# Nanobody design against the molybdopterin synthase sulfur carrier subunit

The target was the molybdopterin synthase sulfur carrier subunit of Amphibalanus amphitrite.

Target sequence: MPAAADVTLLLFAKARELVGSPQVSVSVPTECSGAELRELLVQTYPQLATLQGTFILAVNQRYLEADESVTIRRGDEVAVIPPISGADPNRDLGRSGHRSRAADAAVDP

Starting nanobody, numbered sequentially along its chain: QVQLVESGGGLVQAEGSLRLSCLVSGDIPSAYLLGWYRQAPGKQREFVARITASGDTTYADSVRGRFTISKDNSKKTLYLQMGSLQPEDTAVYYCRLLSAASYWGQGTQVTVSS

All structures and binding outcomes described here were computed by a predictive model rather than measured.

## CDR1 and the surrounding binding face

The first mutant, L33K, sharply reduced predicted binding relative to the starting design, which remained the template (the best design so far). In CDR1, Leu33 had rested against Glu36, Glu39 and Leu40 of a target helix, whereas the mutant could not be placed reliably. Despite the nearby acids, this spot probably needed a nonpolar side chain more than a positive charge.

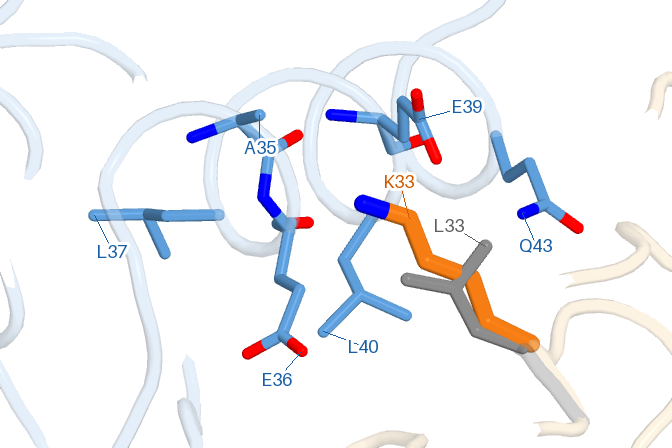
L33K laid onto the template's pose, with the old side chain gray, the new one orange and target residues, including Glu36, Glu39 and Leu40, blue. These views use one predicted model apiece and draw its polar contacts as dashes; some don't hold up in repeat predictions, and the text doesn't count them.

With T58N/Y103F, computed binding went down. Thr58 in CDR2 had only grazed target Glu39, and Tyr103 in CDR3 had leaned on target Pro2. No dependable arrangement emerged, and these modest contacts did not explain the loss.

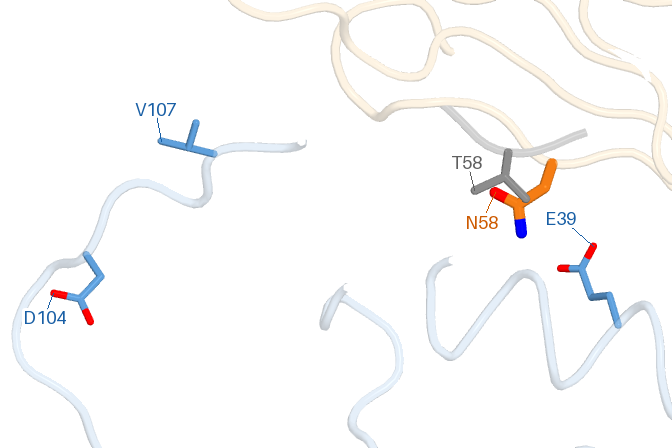
T58N beside target Glu39, Asp104 and Val107.

A31G/T58R was predicted to be very damaging. Glycine removed the methyl group from CDR1's Ala31, which had sat against target Gln43, while arginine added bulk and charge near target Glu39. Either change could have caused the uncertain docking that followed.

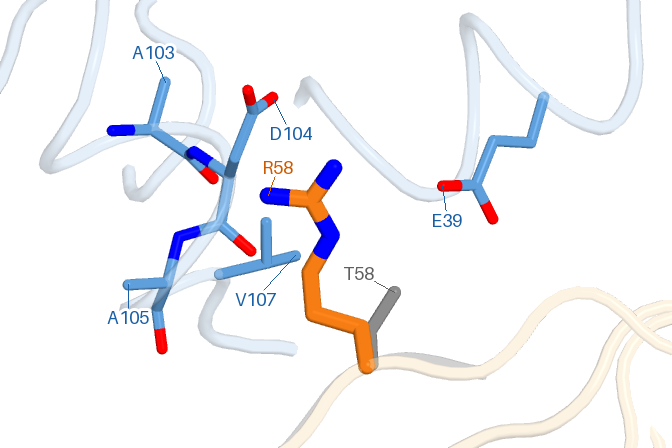
T58R laid onto the template's pose, near target Glu39, Asp104 and Val107.

Y59V/Y103M left predicted binding essentially unchanged and was not carried forward. Binder position 59 made no lasting target contact as either tyrosine or valine. Binder Met103 lay against target Pro2 as the tyrosine had, suggesting that this contact did not need an aromatic ring.

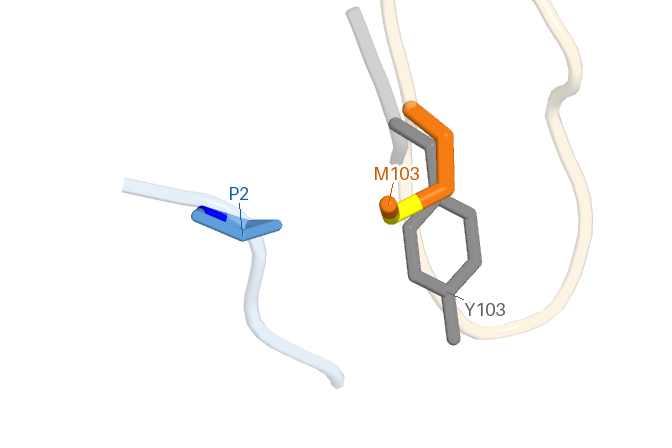
Y103M beside target Pro2.

Computed binding fell steeply with Y32V/T58V. The backbone of CDR1's Tyr32 had formed a hydrogen bond with target Gln43, and binder Thr58 had brushed target Glu39. Valine could in principle keep a backbone bond, so the lack of a credible complex may have reflected altered loop shape or the hydroxyl lost at position 58.

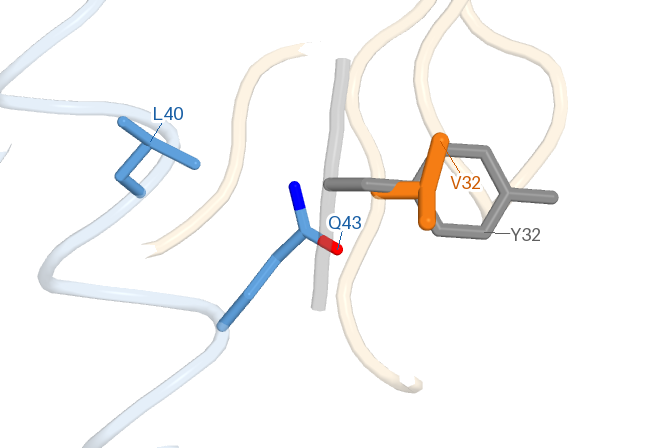
Y32V laid onto the template's pose, near target Leu40 and Gln43.

For T52R/S99E, predicted binding was greatly reduced. Thr52 in CDR2 had lightly touched target Glu39 and Gln43, as Ser99 in CDR3 had target Pro29 and Leu40. The mutant found no convincing position, perhaps because arginine crowded the helix or glutamate brought charge to a nonpolar patch.

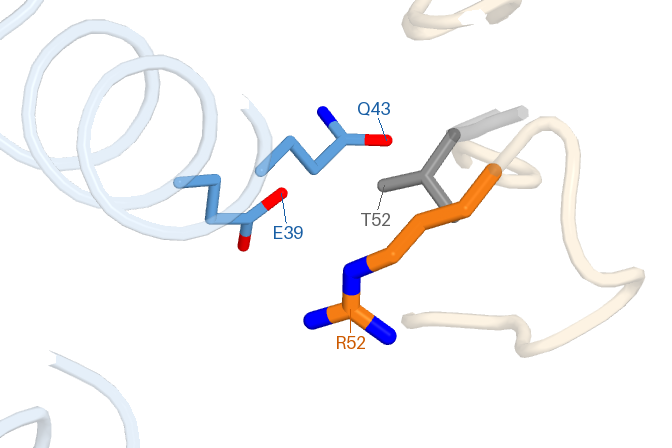
T52R beside target Glu39 and Gln43.

Y32G alone was predicted to be severely damaging. Although binder Tyr32 had bonded to target Gln43 through its backbone, removing the side chain left the complex poorly defined. The ring may have supported CDR1, or glycine may have made the loop too flexible.

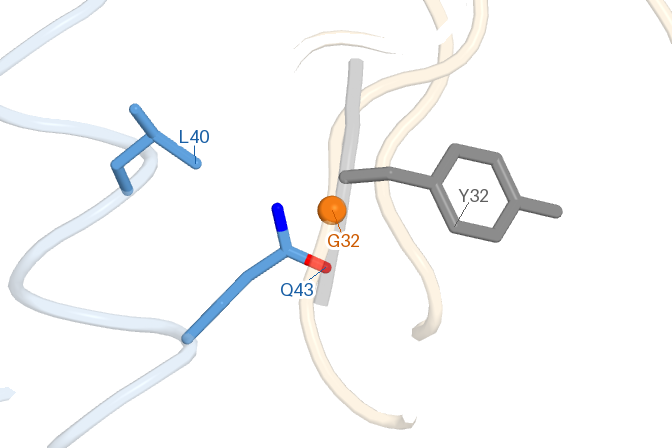
Y32G beside target Leu40 and Gln43.

L33V sent computed binding far down. Valine kept the nonpolar character of binder Leu33 but gave no reliable fit against target Glu36, Glu39 and Leu40. Together with the lysine result, this suggested that leucine's reach and shape mattered as well as its hydrophobicity.

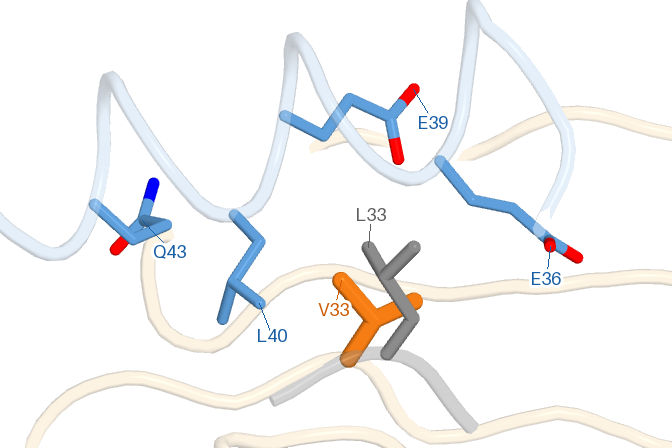
L33V among target Glu36, Glu39, Leu40 and Gln43.

## Around target Gln43 and the strand at Ser27

T52N was predicted to be advantageous and became the template. Where threonine had skimmed target Glu39 and Gln43, binder Asn52 settled against Gln43, and neighboring binder Ala53 gained a backbone hydrogen bond to the same residue. The slightly longer polar side chain apparently let CDR2 fit the helix more closely.

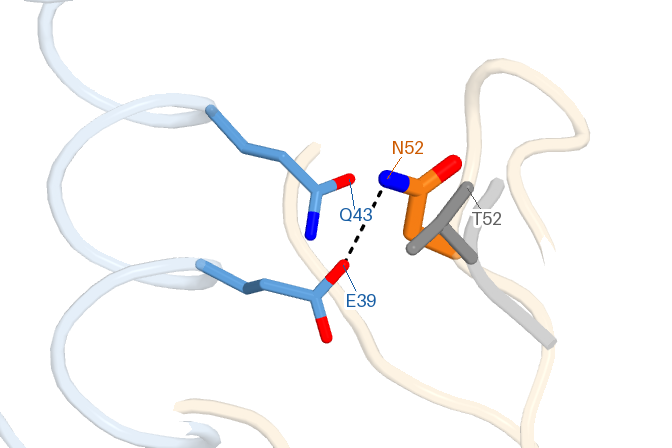
T52N beside target Glu39 and Gln43.

On this template, S30K/Y32K reduced predicted binding. Binder Lys30 grazed target Gln43 as serine had, and Lys32 kept the backbone bond to it. Elsewhere, binder Arg50 gained packing against target Glu36, while binder Ala101 lost its packing against target Pro2. These shifts offered no clear explanation.

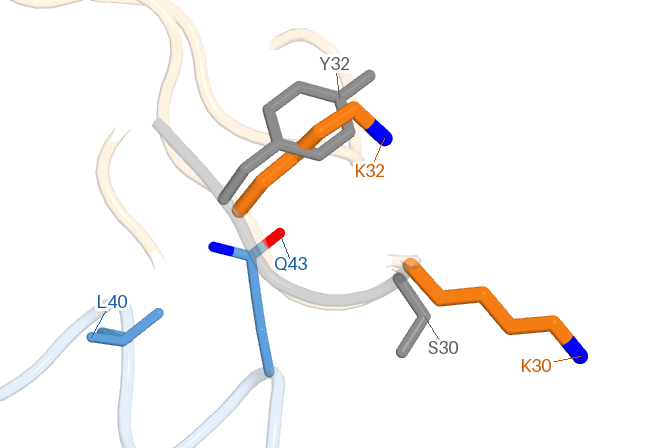
S30K/Y32K beside target Leu40 and Gln43.

A100L was predicted to be tolerated, with no clear gain, so the template kept alanine. In CDR3, Leu100 extended the existing contact with target Ser27 to the strand residues Ala4 and Val28. However, binder Ala101 and Tyr103 no longer rested on target Pro2, which may have offset the added surface.

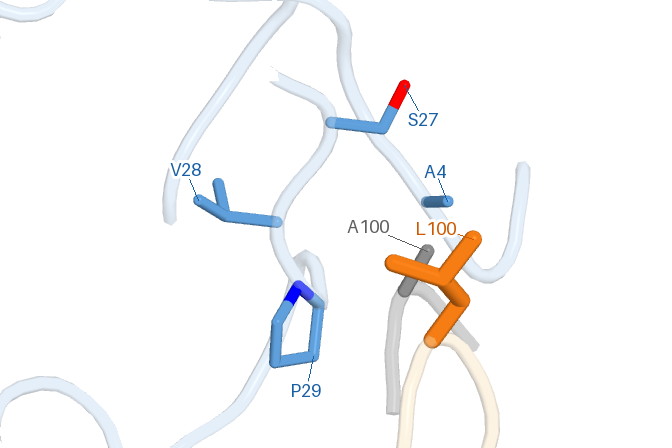
A100L among target Ala4, Ser27, Val28 and Pro29.

## CDR2 and the acidic side of the helix

R50V/S99A brought a large drop in computed binding. Arg50 in CDR2 had formed a salt bridge with target Glu39, whereas valine merely brushed target Ala35 and Glu36, and the nanobody docked differently. Binder Ala99 kept a faint contact with target Leu40 but not Pro29. The lost charge pair was the likelier cause, though it was not tested alone.

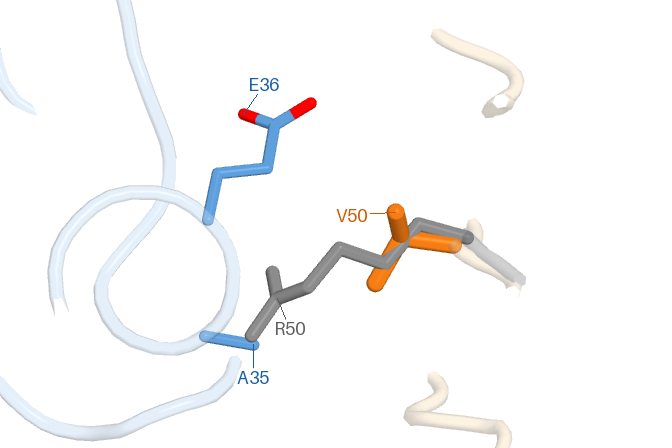
R50V near target Ala35 and Glu36, with the template laid onto the mutant's pose.

Predicted binding was also much reduced by Y32H/R50P. Proline could not replace the salt bridge to target Glu39 and may have distorted the binder's backbone. With no trustworthy complex, it was unclear whether binder His32 could preserve the backbone bond to target Gln43.

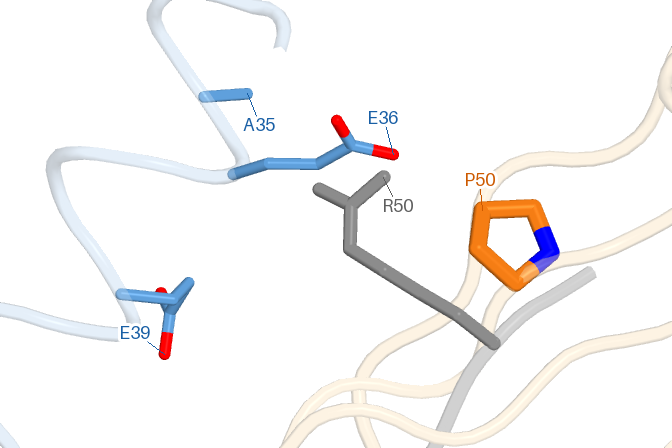
R50P beside target Ala35, Glu36 and Glu39.

R50L/N52A was predicted to be highly damaging. It removed both the charge that had paired with target Glu39 and the amide side chain that had lain against target Gln43. The mutant lacked a well-defined placement, consistent with this polar side of the helix preferring polar partners.

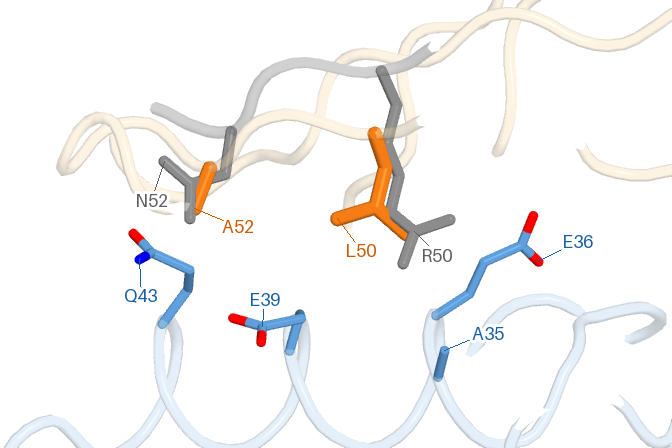
R50L/N52A beside target Ala35, Glu36, Glu39 and Gln43.

## CDR3 and CDR2 across the site

Computed binding dropped heavily with L98F/Y103H. Leu98 in CDR3 had nestled among target Pro29, Glu36 and Leu40, between strand and helix, while binder Tyr103 had met target Pro2. The mutant could not be docked with confidence. Phenylalanine may have been too bulky, but histidine could also have contributed.

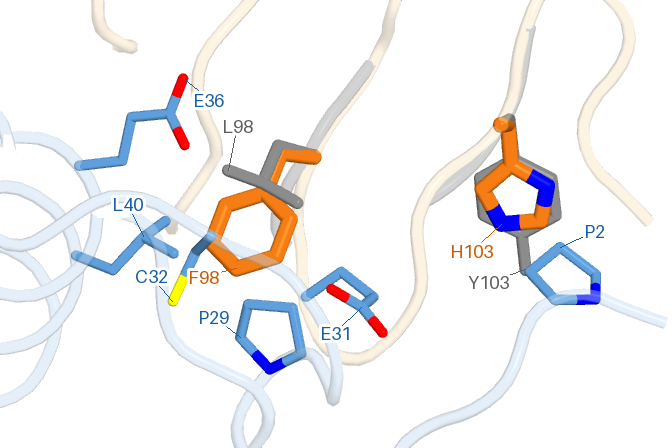
L98F/Y103H laid onto the template's pose, near target Pro2, Pro29, Glu36 and Leu40.

A101E/S102R improved predicted binding, and both changes joined T52N in the template. Binder Ser102 had hardly reached target Pro2, but Arg102 lay along target Glu31 and hydrogen-bonded to its backbone. Binder Glu101 only skimmed target Pro2, Ala3 and Ala4, and the packing of binder positions 101 and 103 against Pro2 was lost. Arginine's reach to the strand plausibly outweighed that loss, although neither change was isolated.

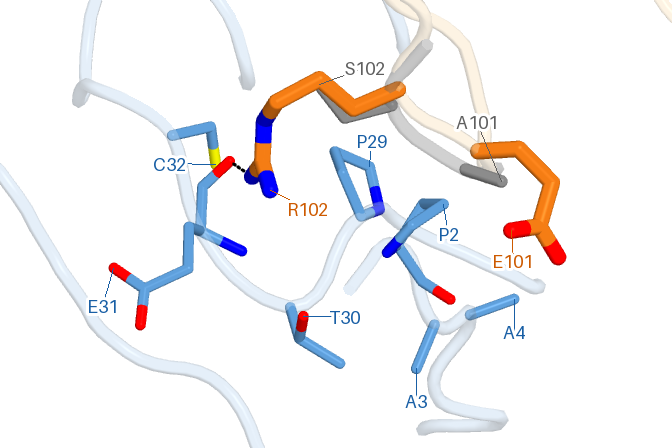
A101E/S102R with target Pro2 to Ala4 and Pro29 to Cys32.

With Y32N/R50Q, predicted binding was strongly reduced. Binder Asn32 retained the backbone bond to target Gln43, but Gln50 lost the salt bridge to target Glu39 and made no stable contact instead. Binder Asn52 and Ala53 also lost their hold on Gln43, suggesting that the salt bridge may have helped seat the rest of CDR2.

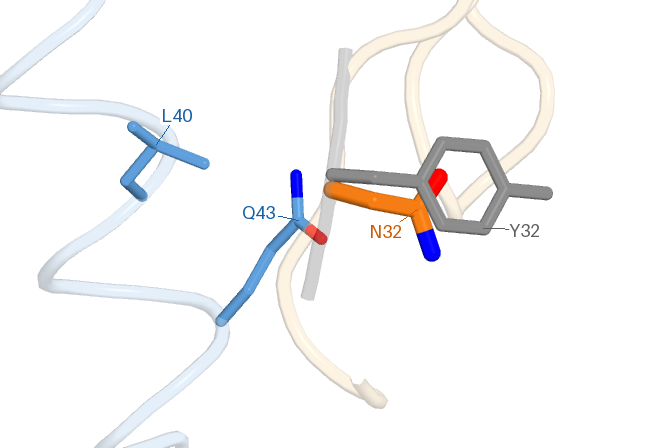
Y32N beside target Leu40 and Gln43.

Computed binding went up with S54Y/Y59I, and both changes entered the template. In CDR2, Ser54 had only brushed target Gln43, whereas Tyr54 covered target Val42 and Gln43 and hydrogen-bonded to the Val42 backbone. Binder position 59 still had no persistent target contact. Tyrosine, offering both a ring and a hydroxyl near the helix end, was therefore the more plausible contributor.

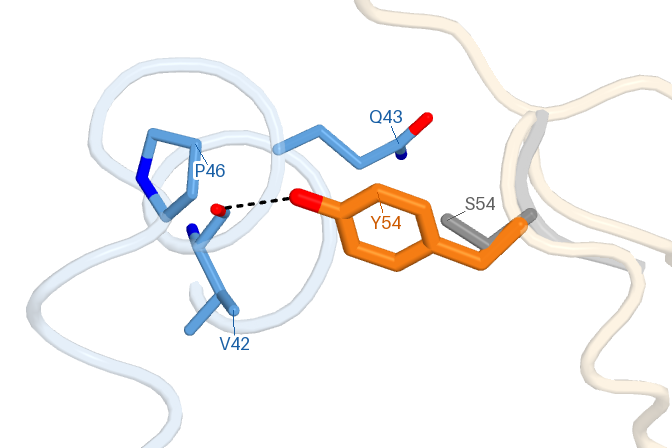
S54Y beside target Val42, Gln43 and Pro46.

S99Y/R102T was predicted to be very damaging. Binder Thr102 lost arginine's packing and hydrogen bond at target Glu31 and just reached target Pro2. Despite its size, binder Tyr99 made only glancing contacts with target Val28, Pro29 and Leu40, little more than serine had. Binder Tyr54 also lost its packing against target Val42, hinting at a disturbance across the interface.

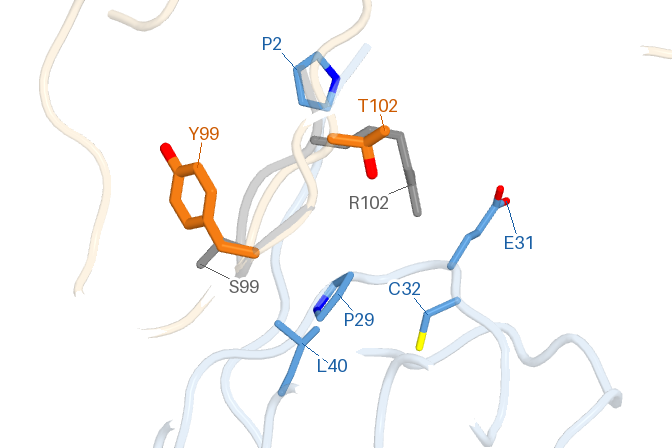
S99Y/R102T with target Pro2, Pro29, Glu31, Cys32 and Leu40.

## The interface as a whole

The best design carried T52N/S54Y/Y59I/A101E/S102R. Its predicted binding was greatly improved over the start, and its interface was modelled with confidence.

Final sequence: QVQLVESGGGLVQAEGSLRLSCLVSGDIPSAYLLGWYRQAPGKQREFVARINAYGDTTIADSVRGRFTISKDNSKKTLYLQMGSLQPEDTAVYYCRLLSAERYWGQGTQVTVSS

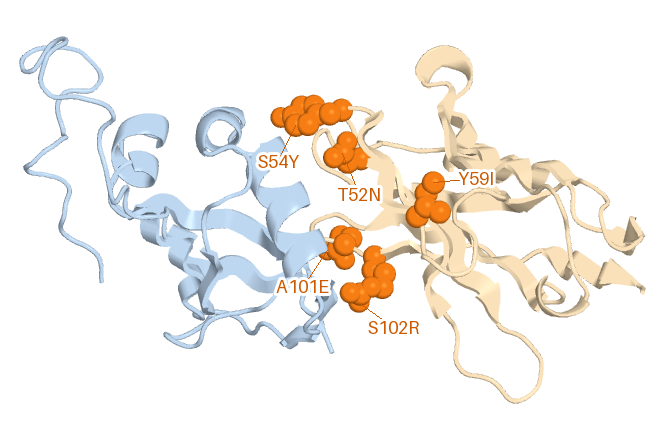
The final complex, with the target pale blue, the binder pale orange and side chains that differ from the start as orange spheres.

The predictions favored a binder that gripped the target helix from Glu36 to Gln43 along with the neighboring strand. At the center, binder Leu33 and Leu98 supplied medium-sized aliphatic side chains against target Glu36 and Leu40. Beside them, binder Arg50 and Arg96 formed salt bridges with target Glu39 and Glu36, respectively, although Arg96 was never varied.

Around target Gln43, the favored binder had alanine at 31, backbone hydrogen bonds from Tyr32 and Ala53, and a small amide at 52, which in the final model also hydrogen-bonded to target Glu39. At the edges, the predictions favored long side chains able both to pack and to bond to the target's backbone: Tyr54 at target Val42 and Arg102 at target Glu31. Each arrived with a second change.

The predictions argued most directly against lysine or valine at binder position 33 and glycine at 32. Every other mutant that replaced Tyr32, Arg50, Thr58, Leu98, Ser99 or Arg102 also fared worse, though always with paired changes, so those residues looked safest left alone. Binder positions 59, 100, 101 and 103 each accepted at least one alternative, and packing against target Pro2 appeared dispensable.